# Designing a minibinder against a Streptomyces STAS domain protein

The site on this STAS domain-containing protein from Streptomyces poses a mixed chemical problem. Aspartates and histidines lie beside exposed aromatic and aliphatic side chains, so a binder has to cover greasy surface while compensating any polar groups it takes away from water.

Target sequence: MYDVTTELHGRSATLTPRGDIDHDSLDHLRSCLTGLPDTVAEIIWDLHAVTFVDVAGLHLLSTPTLPAQITLTSLPPQAARLLETAHATFPDQGWDRHLATPEEPRHRAHKRPKQPDTGPQV

The starting design is a 63-residue minibinder: PISEEIKKIFKLNKETYLESKGYSEKNIEKFIKSFIYSVEEITGKKLTFEEALEIAKEQGLLQ

The two are predicted to dock like this:
């Protein structure tokens, strides 16, 4: 991970990390959270530029930062799969709050659909 | 004595790295750090780096 962009809009903060998120990224990510104004009620992690996330990274991103609500968006396929697997493995750890409504997996090799069918995320 | 919870966390970290990064010395170290962190956060148990390496050997991941 080599950069985190923060955008503030009203009571929402969108944080856009870039690169790999792993154990070595966690202190930087926490610093970005603590640097947010007290008025922030919603934190959005925009993951479109994330190239890899491991279990430690995803756990941090998914963990509630009270009083703000956490939303994960634009999950790369690898992060979405990890999140689904983590929930299947530990149903009582709250991973499902970031899961989208189940979608029908009709195709997997079909490439031409637009990326915004980011599908059943969160 | 490895609990089922720790085995599940190990498998989750292993699948993450196999699918996305493959195994190299650099990636194995990052995997072990993520595994140790994950075990503490999910179960409250602290593993030493040596304990985590031993688990990886038992699971057939390291030589």
């Amino acid at each position: 991970m080599y950069d985190v962009t923060t955008e503030l809009h009203g009571r929402s903060a969108t944080l856009t990390p870039r690169g790999d998120i792993d154990h070595d990224s966690l202190d930087h990510l926490r610093s970005c959270l603590t640097g947010l104004p007290d008025t922030v009620a919603e934190i959005i992690w925009d993951l479109h530029a994330v190239t890899f996330v491991d279990v430690a990274g995803l756990h941090l991103l998914s963990t509630p930062t009270l009083p703000a609500q956490i939303t994960l968006t634009s999950l790369p396929p690898q992060a979405a799969r990890l999140l689904e697997t983590a929930h299947a493995t530990f149903p009582d750890q709250g991973w499902d709050r970031h899961l989208a409504t189940p979608e029908e997996p009709r195709h997997r090799a079909h490439k031409r659909p637009k990326q915004p069918d980011t599908g059943p995320q969160v | 004595p490895i609990s089922e919870e720790i085995k599940k966390i190990f498998k989750l970290n292993k699948e993450t790295y196999l699918e996305s990064k493959g195994y190299s010395e650099k990636n194995i170290e990052k995997f072990i750090k993520s595994f140790i962190y994950s075990v503490e956060e999910i179960t409250g148990k602290k593993l030493t780096f040596e304990e985590a390496l031993e688990i990886a050997k038992e699971q057939g991941l390291l030589q």

Every structure and binding outcome here comes from computation, with nothing measured. In the starting model, binder helix 1 runs across target F52, V55, L82 and F90, while helix 2 meets target D22, H23, D24, A56 and H59. Both helices touch target D54. Each step mutates the running best, and only improvements are carried forward.

1. Following I9->L, the complex shows improved predicted binding. Both side chains rest against target F90 from helix 1, but new hydrogen bonds appear elsewhere, from binder S34 to the target V55 backbone and from binder Y37 to target H59. Leucine lacks isoleucine's beta branch and generally suits a helix better, which may help the binder settle. The mutation is kept.

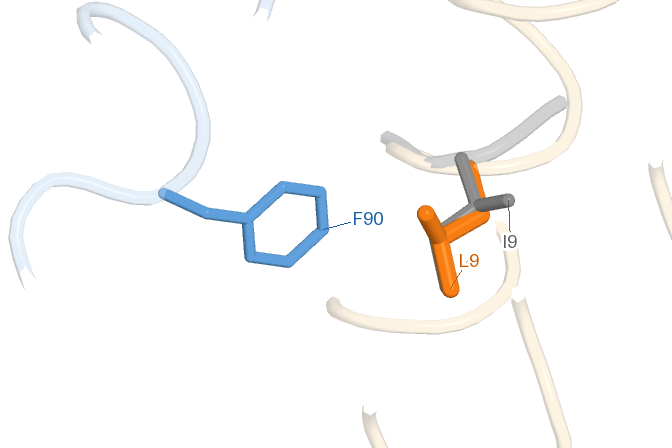
I9->L beside target F90, with the old side chain gray, the new one orange and the target's residues blue. Each close-up shows one of several predicted models, with close polar atoms joined by dashes; the discussion ignores those that don't recur across predictions.

2. Computationally, the binder carrying K21->Y binds far less favorably than the running best. On helix 1, the lysine forms a salt bridge with target D20 and lies against target F52. Tyrosine keeps the F52 contact but offers D20 only a neutral hydrogen bond, and binder K33 loses its salt bridge to target D24. This acidic edge seems to prefer a positive charge, and K21 stays.

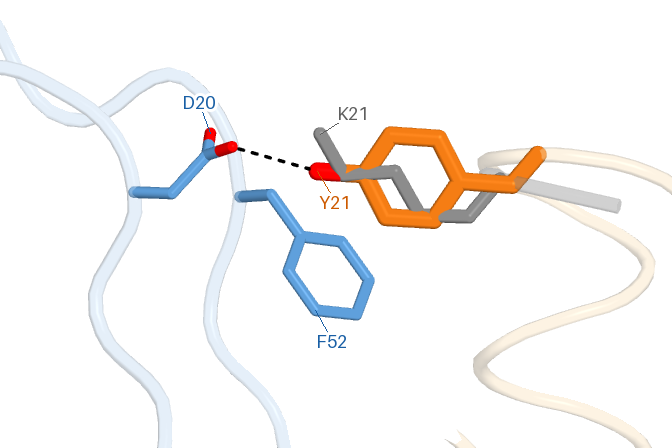
K21->Y with target D20 and F52.

3. Here is the call for S34->V: predicted binding is down. The helix 2 serine sits against target D54 and hydrogen-bonds to the backbone of target V55 and A56. Valine has no hydroxyl and only grazes target H23 and D54, while binder Y17 loses its hold on D54. The exposed backbone probably needs a small polar partner, so the design does better with S34.

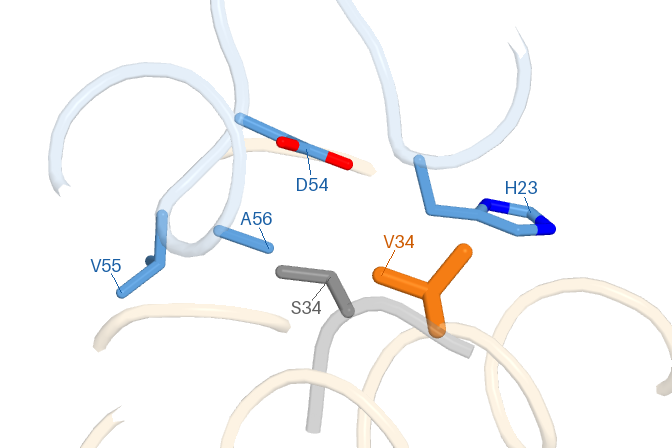
S34->V with target H23, D54, V55 and A56.

4. The L9->W + T16->M + K21->N + I42->T mutations compromise predicted affinity. Binder W9 spreads from target F90 onto V55, T85, A86 and T89, and binder T42 gains hydrogen bonds to target H59 and Q93. However, binder M16 leaves target F52 and D54 for R81, L82 and T85, and binder N21 gives up the salt bridge to target D20. That loss echoes step 2, but no single mutation can be blamed. The set is dropped.

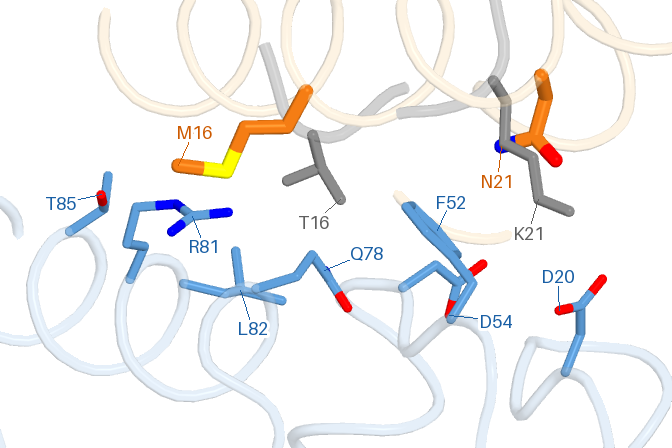
T16->M + K21->N with target D20, F52, D54, R81, L82 and T85.

5. Following E5->D + E19->V + K30->M + S34->D, modelled binding is severely impaired. Binder D5 still touches target F90, but binder V19 loses the salt bridge to target R81, and binder M30 loses those to target D22 and D24. Binder D34 places a negative charge close to target D54. Repulsion and lost charge pairing are both plausible causes, and the set is discarded.

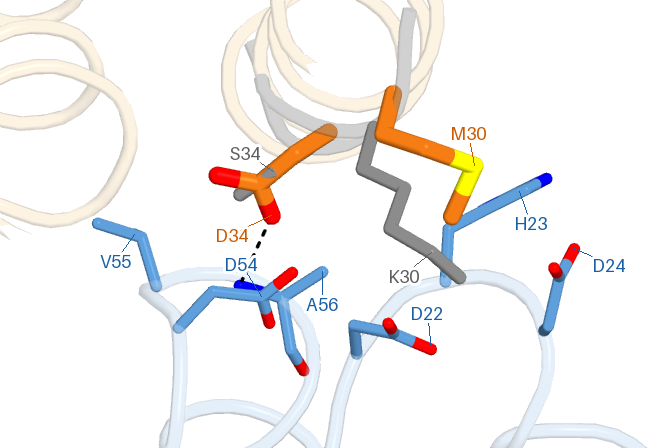
S34->D + K30->M with target D22, D24, D54, V55 and A56.

6. The binder carrying N13->F + K30->R + Y37->A + I42->H is computed to bind far worse than the running best. The original residues cover much of the site, including target V55, D22, D24, L26, H59 and F90. The variant cannot be placed reliably on the target, so there are no new contacts to interpret. The running best stands.

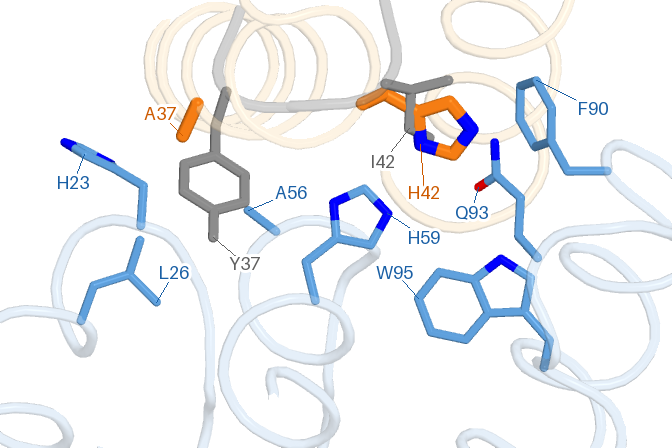
Y37->A + I42->H with target H23, L26, A56, H59, F90 and Q93.

7. The call for E5->N is that predicted binding is flat. Glutamate and asparagine both lean on target F90 from early in helix 1, which suggests that this contact does not need a negative charge. With no gain, E5 stays.

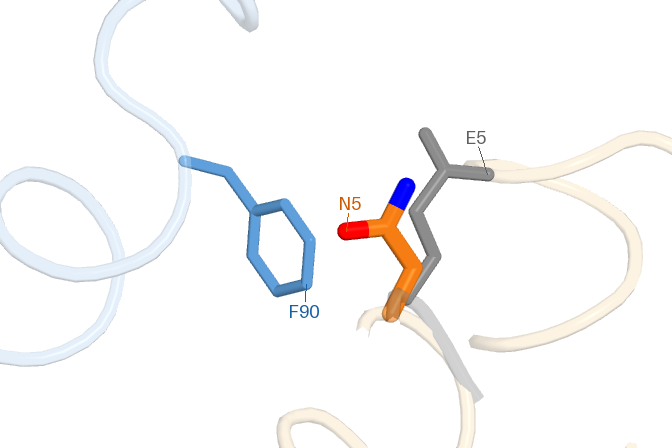
E5->N beside target F90.

8. The Y37->K mutation spares predicted affinity. The helix 2 tyrosine covers target H23, L26, A56 and H59, whereas lysine keeps only L26. Binder S34 gains hydrogen bonds to target H23 and D54, perhaps offsetting the loss of binder K30's salt bridges and binder Y17's hydrogen bond. The ring appears replaceable, but the mutation is not adopted.

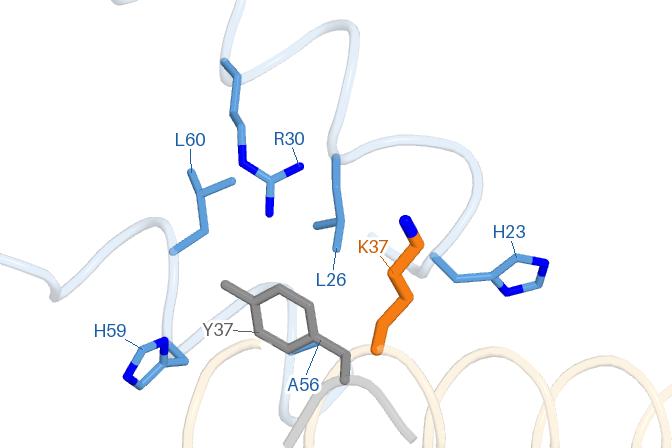
Y37->K with target H23, L26, R30, A56 and H59.

9. Following E5->W, the complex shows sharply impaired predicted binding. Tryptophan keeps the contact with target F90 and reaches target Q93, but binder I42 loses F90, and binder Y37 shifts its hydrogen bond from target H59 to R30. Since asparagine is tolerated here, the likely trouble is bulk, with the indole crowding out a neighbor. The mutation is dropped.

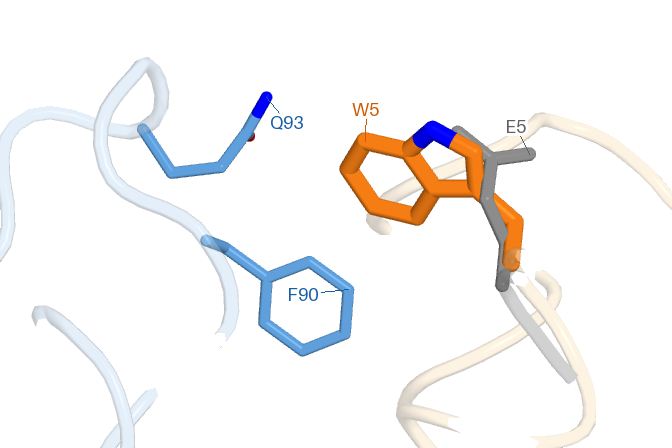
E5->W with target F90 and Q93.

10. Computationally, the binder carrying E15->D binds more favorably than the running best. Neither side chain at this helix 1 position makes a lasting contact with the target, and binder Y37 loses its hydrogen bond to target H59. The contacts do not explain the gain. D15 joins L9 in the running best.

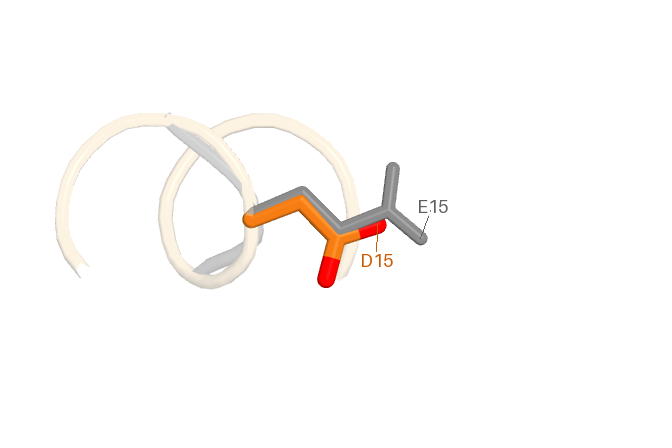
E15->D, with no target residue near enough to draw.

11. Here is the call for E41->M: expected binding is flat. Both residues lie against target H59 from helix 2. The histidine seems to accept a nonpolar neighbor about as readily as an acidic one, and E41 stays.

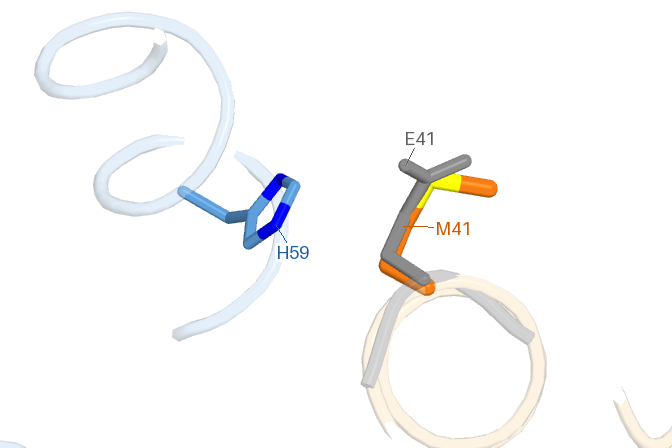
E41->M beside target H59.

12. The K30->R mutation greatly compromises predicted affinity. Arginine preserves the salt bridges to target D22 and D24, yet contacts change further along helix 2. Binder Y37 and E41 come off target H59, binder S34 trades its hydrogen bond to the target A56 backbone for one to D54, and binder S38 meets target V55 and A56. Even a conservative swap may shift a helix, and this one is not kept.

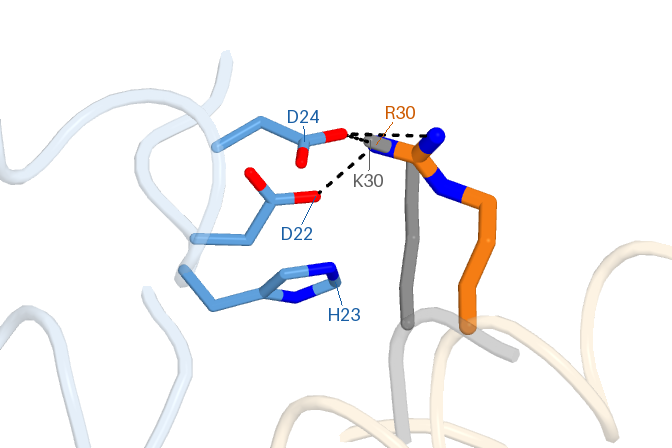
K30->R with target D22, H23 and D24.

13. Following L62->I, predicted binding is essentially unchanged. This loop position near the binder's C-terminus has no persistent target contact with either side chain, which fits the lack of effect. L62 stays.

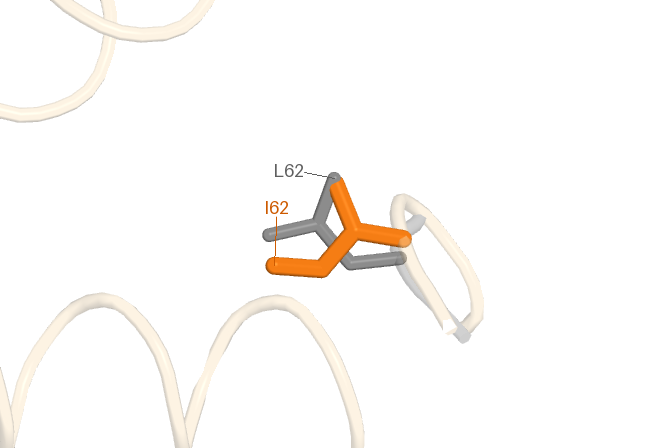
L62->I, with no target residue close enough to show.

14. The binder carrying E5->D + L18->S + K30->R + E41->M is computed to bind better than the running best. Binder D5 and M41 keep their contacts with target F90 and H59 respectively, and binder position 18 stays off the interface. Binder R30 pairs with target D20 and D22, where lysine pairs with D22 and D24, and binder T16 gains contact with target D54. Alone, K30->R is very harmful and E41->M is neutral, so the arginine's effect appears to depend on its companions. No one mutation earns the credit, and all four are carried forward.

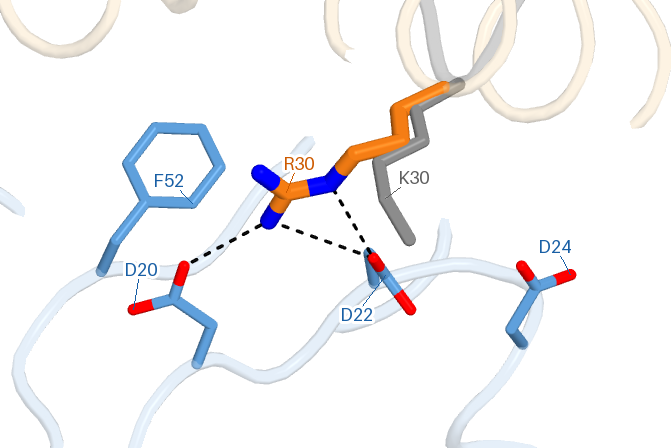
K30->R with target D20, D22, D24 and F52.

15. For Y37->A, the call is that predicted binding is down. Tyrosine spans target H23, L26, A56 and H59 and now hydrogen-bonds to target R30, while alanine only brushes H23 and A56. Given that lysine is tolerated in step 8, albeit in an earlier design, the position may chiefly need enough length to reach target L26. Y37 stays.

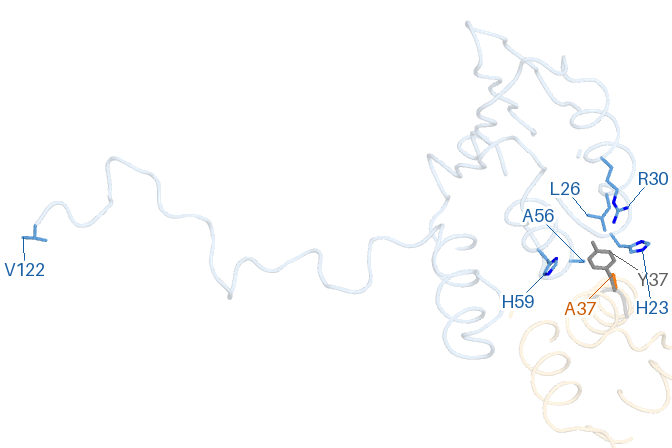
Y37->A with target H23, L26, R30, A56 and H59.

16. The I28->V mutation spares modelled affinity. Neither residue engages the target steadily from this helix 2 position, and the binder appears to tolerate the smaller side chain. I28 is retained.

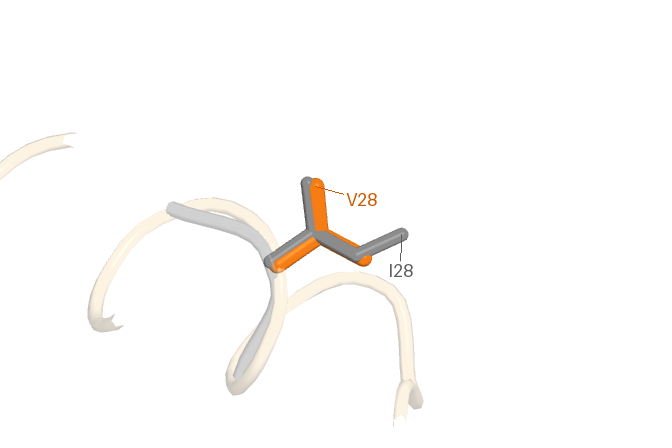
I28->V, with no target residue within drawing range.

17. Following L9->A, the complex shows about the same predicted binding. Alanine still touches target F90, and binder L12 now joins it there. Leucine and alanine both favor helices, so the gain in step 1 may owe more to removing isoleucine than to leucine's bulk. L9 stays.

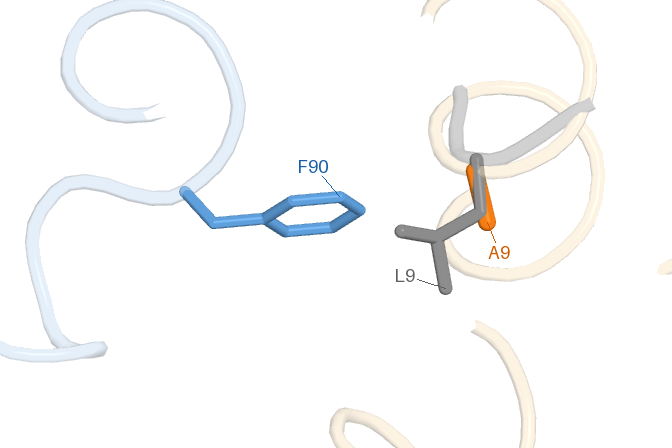
L9->A beside target F90.

The best design overall comes from step 14. It carries E5->D + I9->L + E15->D + L18->S + K30->R + E41->M, has a confidently modelled interface, and is predicted to bind far better than the start.

Final sequence: PISEDIKKLFKLNKDTYSESKGYSEKNIERFIKSFIYSVEMITGKKLTFEEALEIAKEQGLLQ

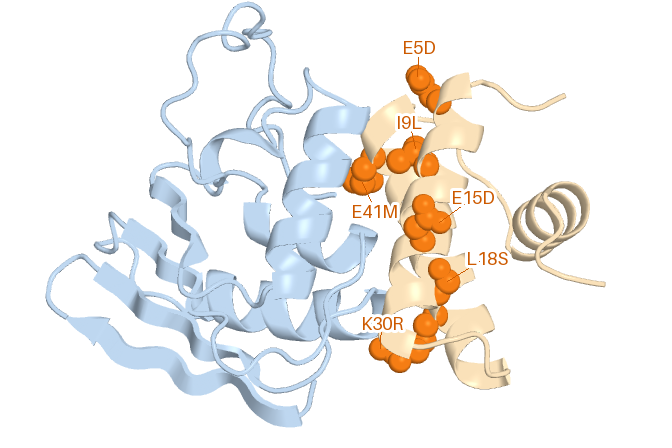
The whole final complex, with the target pale blue, the binder pale orange and the side chains that differ from the start as orange spheres.

On helix 1, the predictions favor a positive K21 beside target D20 and modest side chains around target F90: glutamate, aspartate or asparagine at binder position 5, and leucine or alanine at 9. Binder L12, N13, T16 and Y17 cover the central surface around target F52, D54, V55 and L82, although none is tested alone.

On helix 2, they favor a small hydrogen-bonding S34 against the target backbone, a long side chain at 37, and glutamate or methionine at 41 beside target H59, with binder I42 left against target F90. Binder position 30 supplies a positive charge to the target's aspartates, but arginine is favored there only with its step 14 companions. The predictions argue against tryptophan at binder position 5, removing the charge at 21, valine or probably an acid at 34, and trimming 37 to alanine.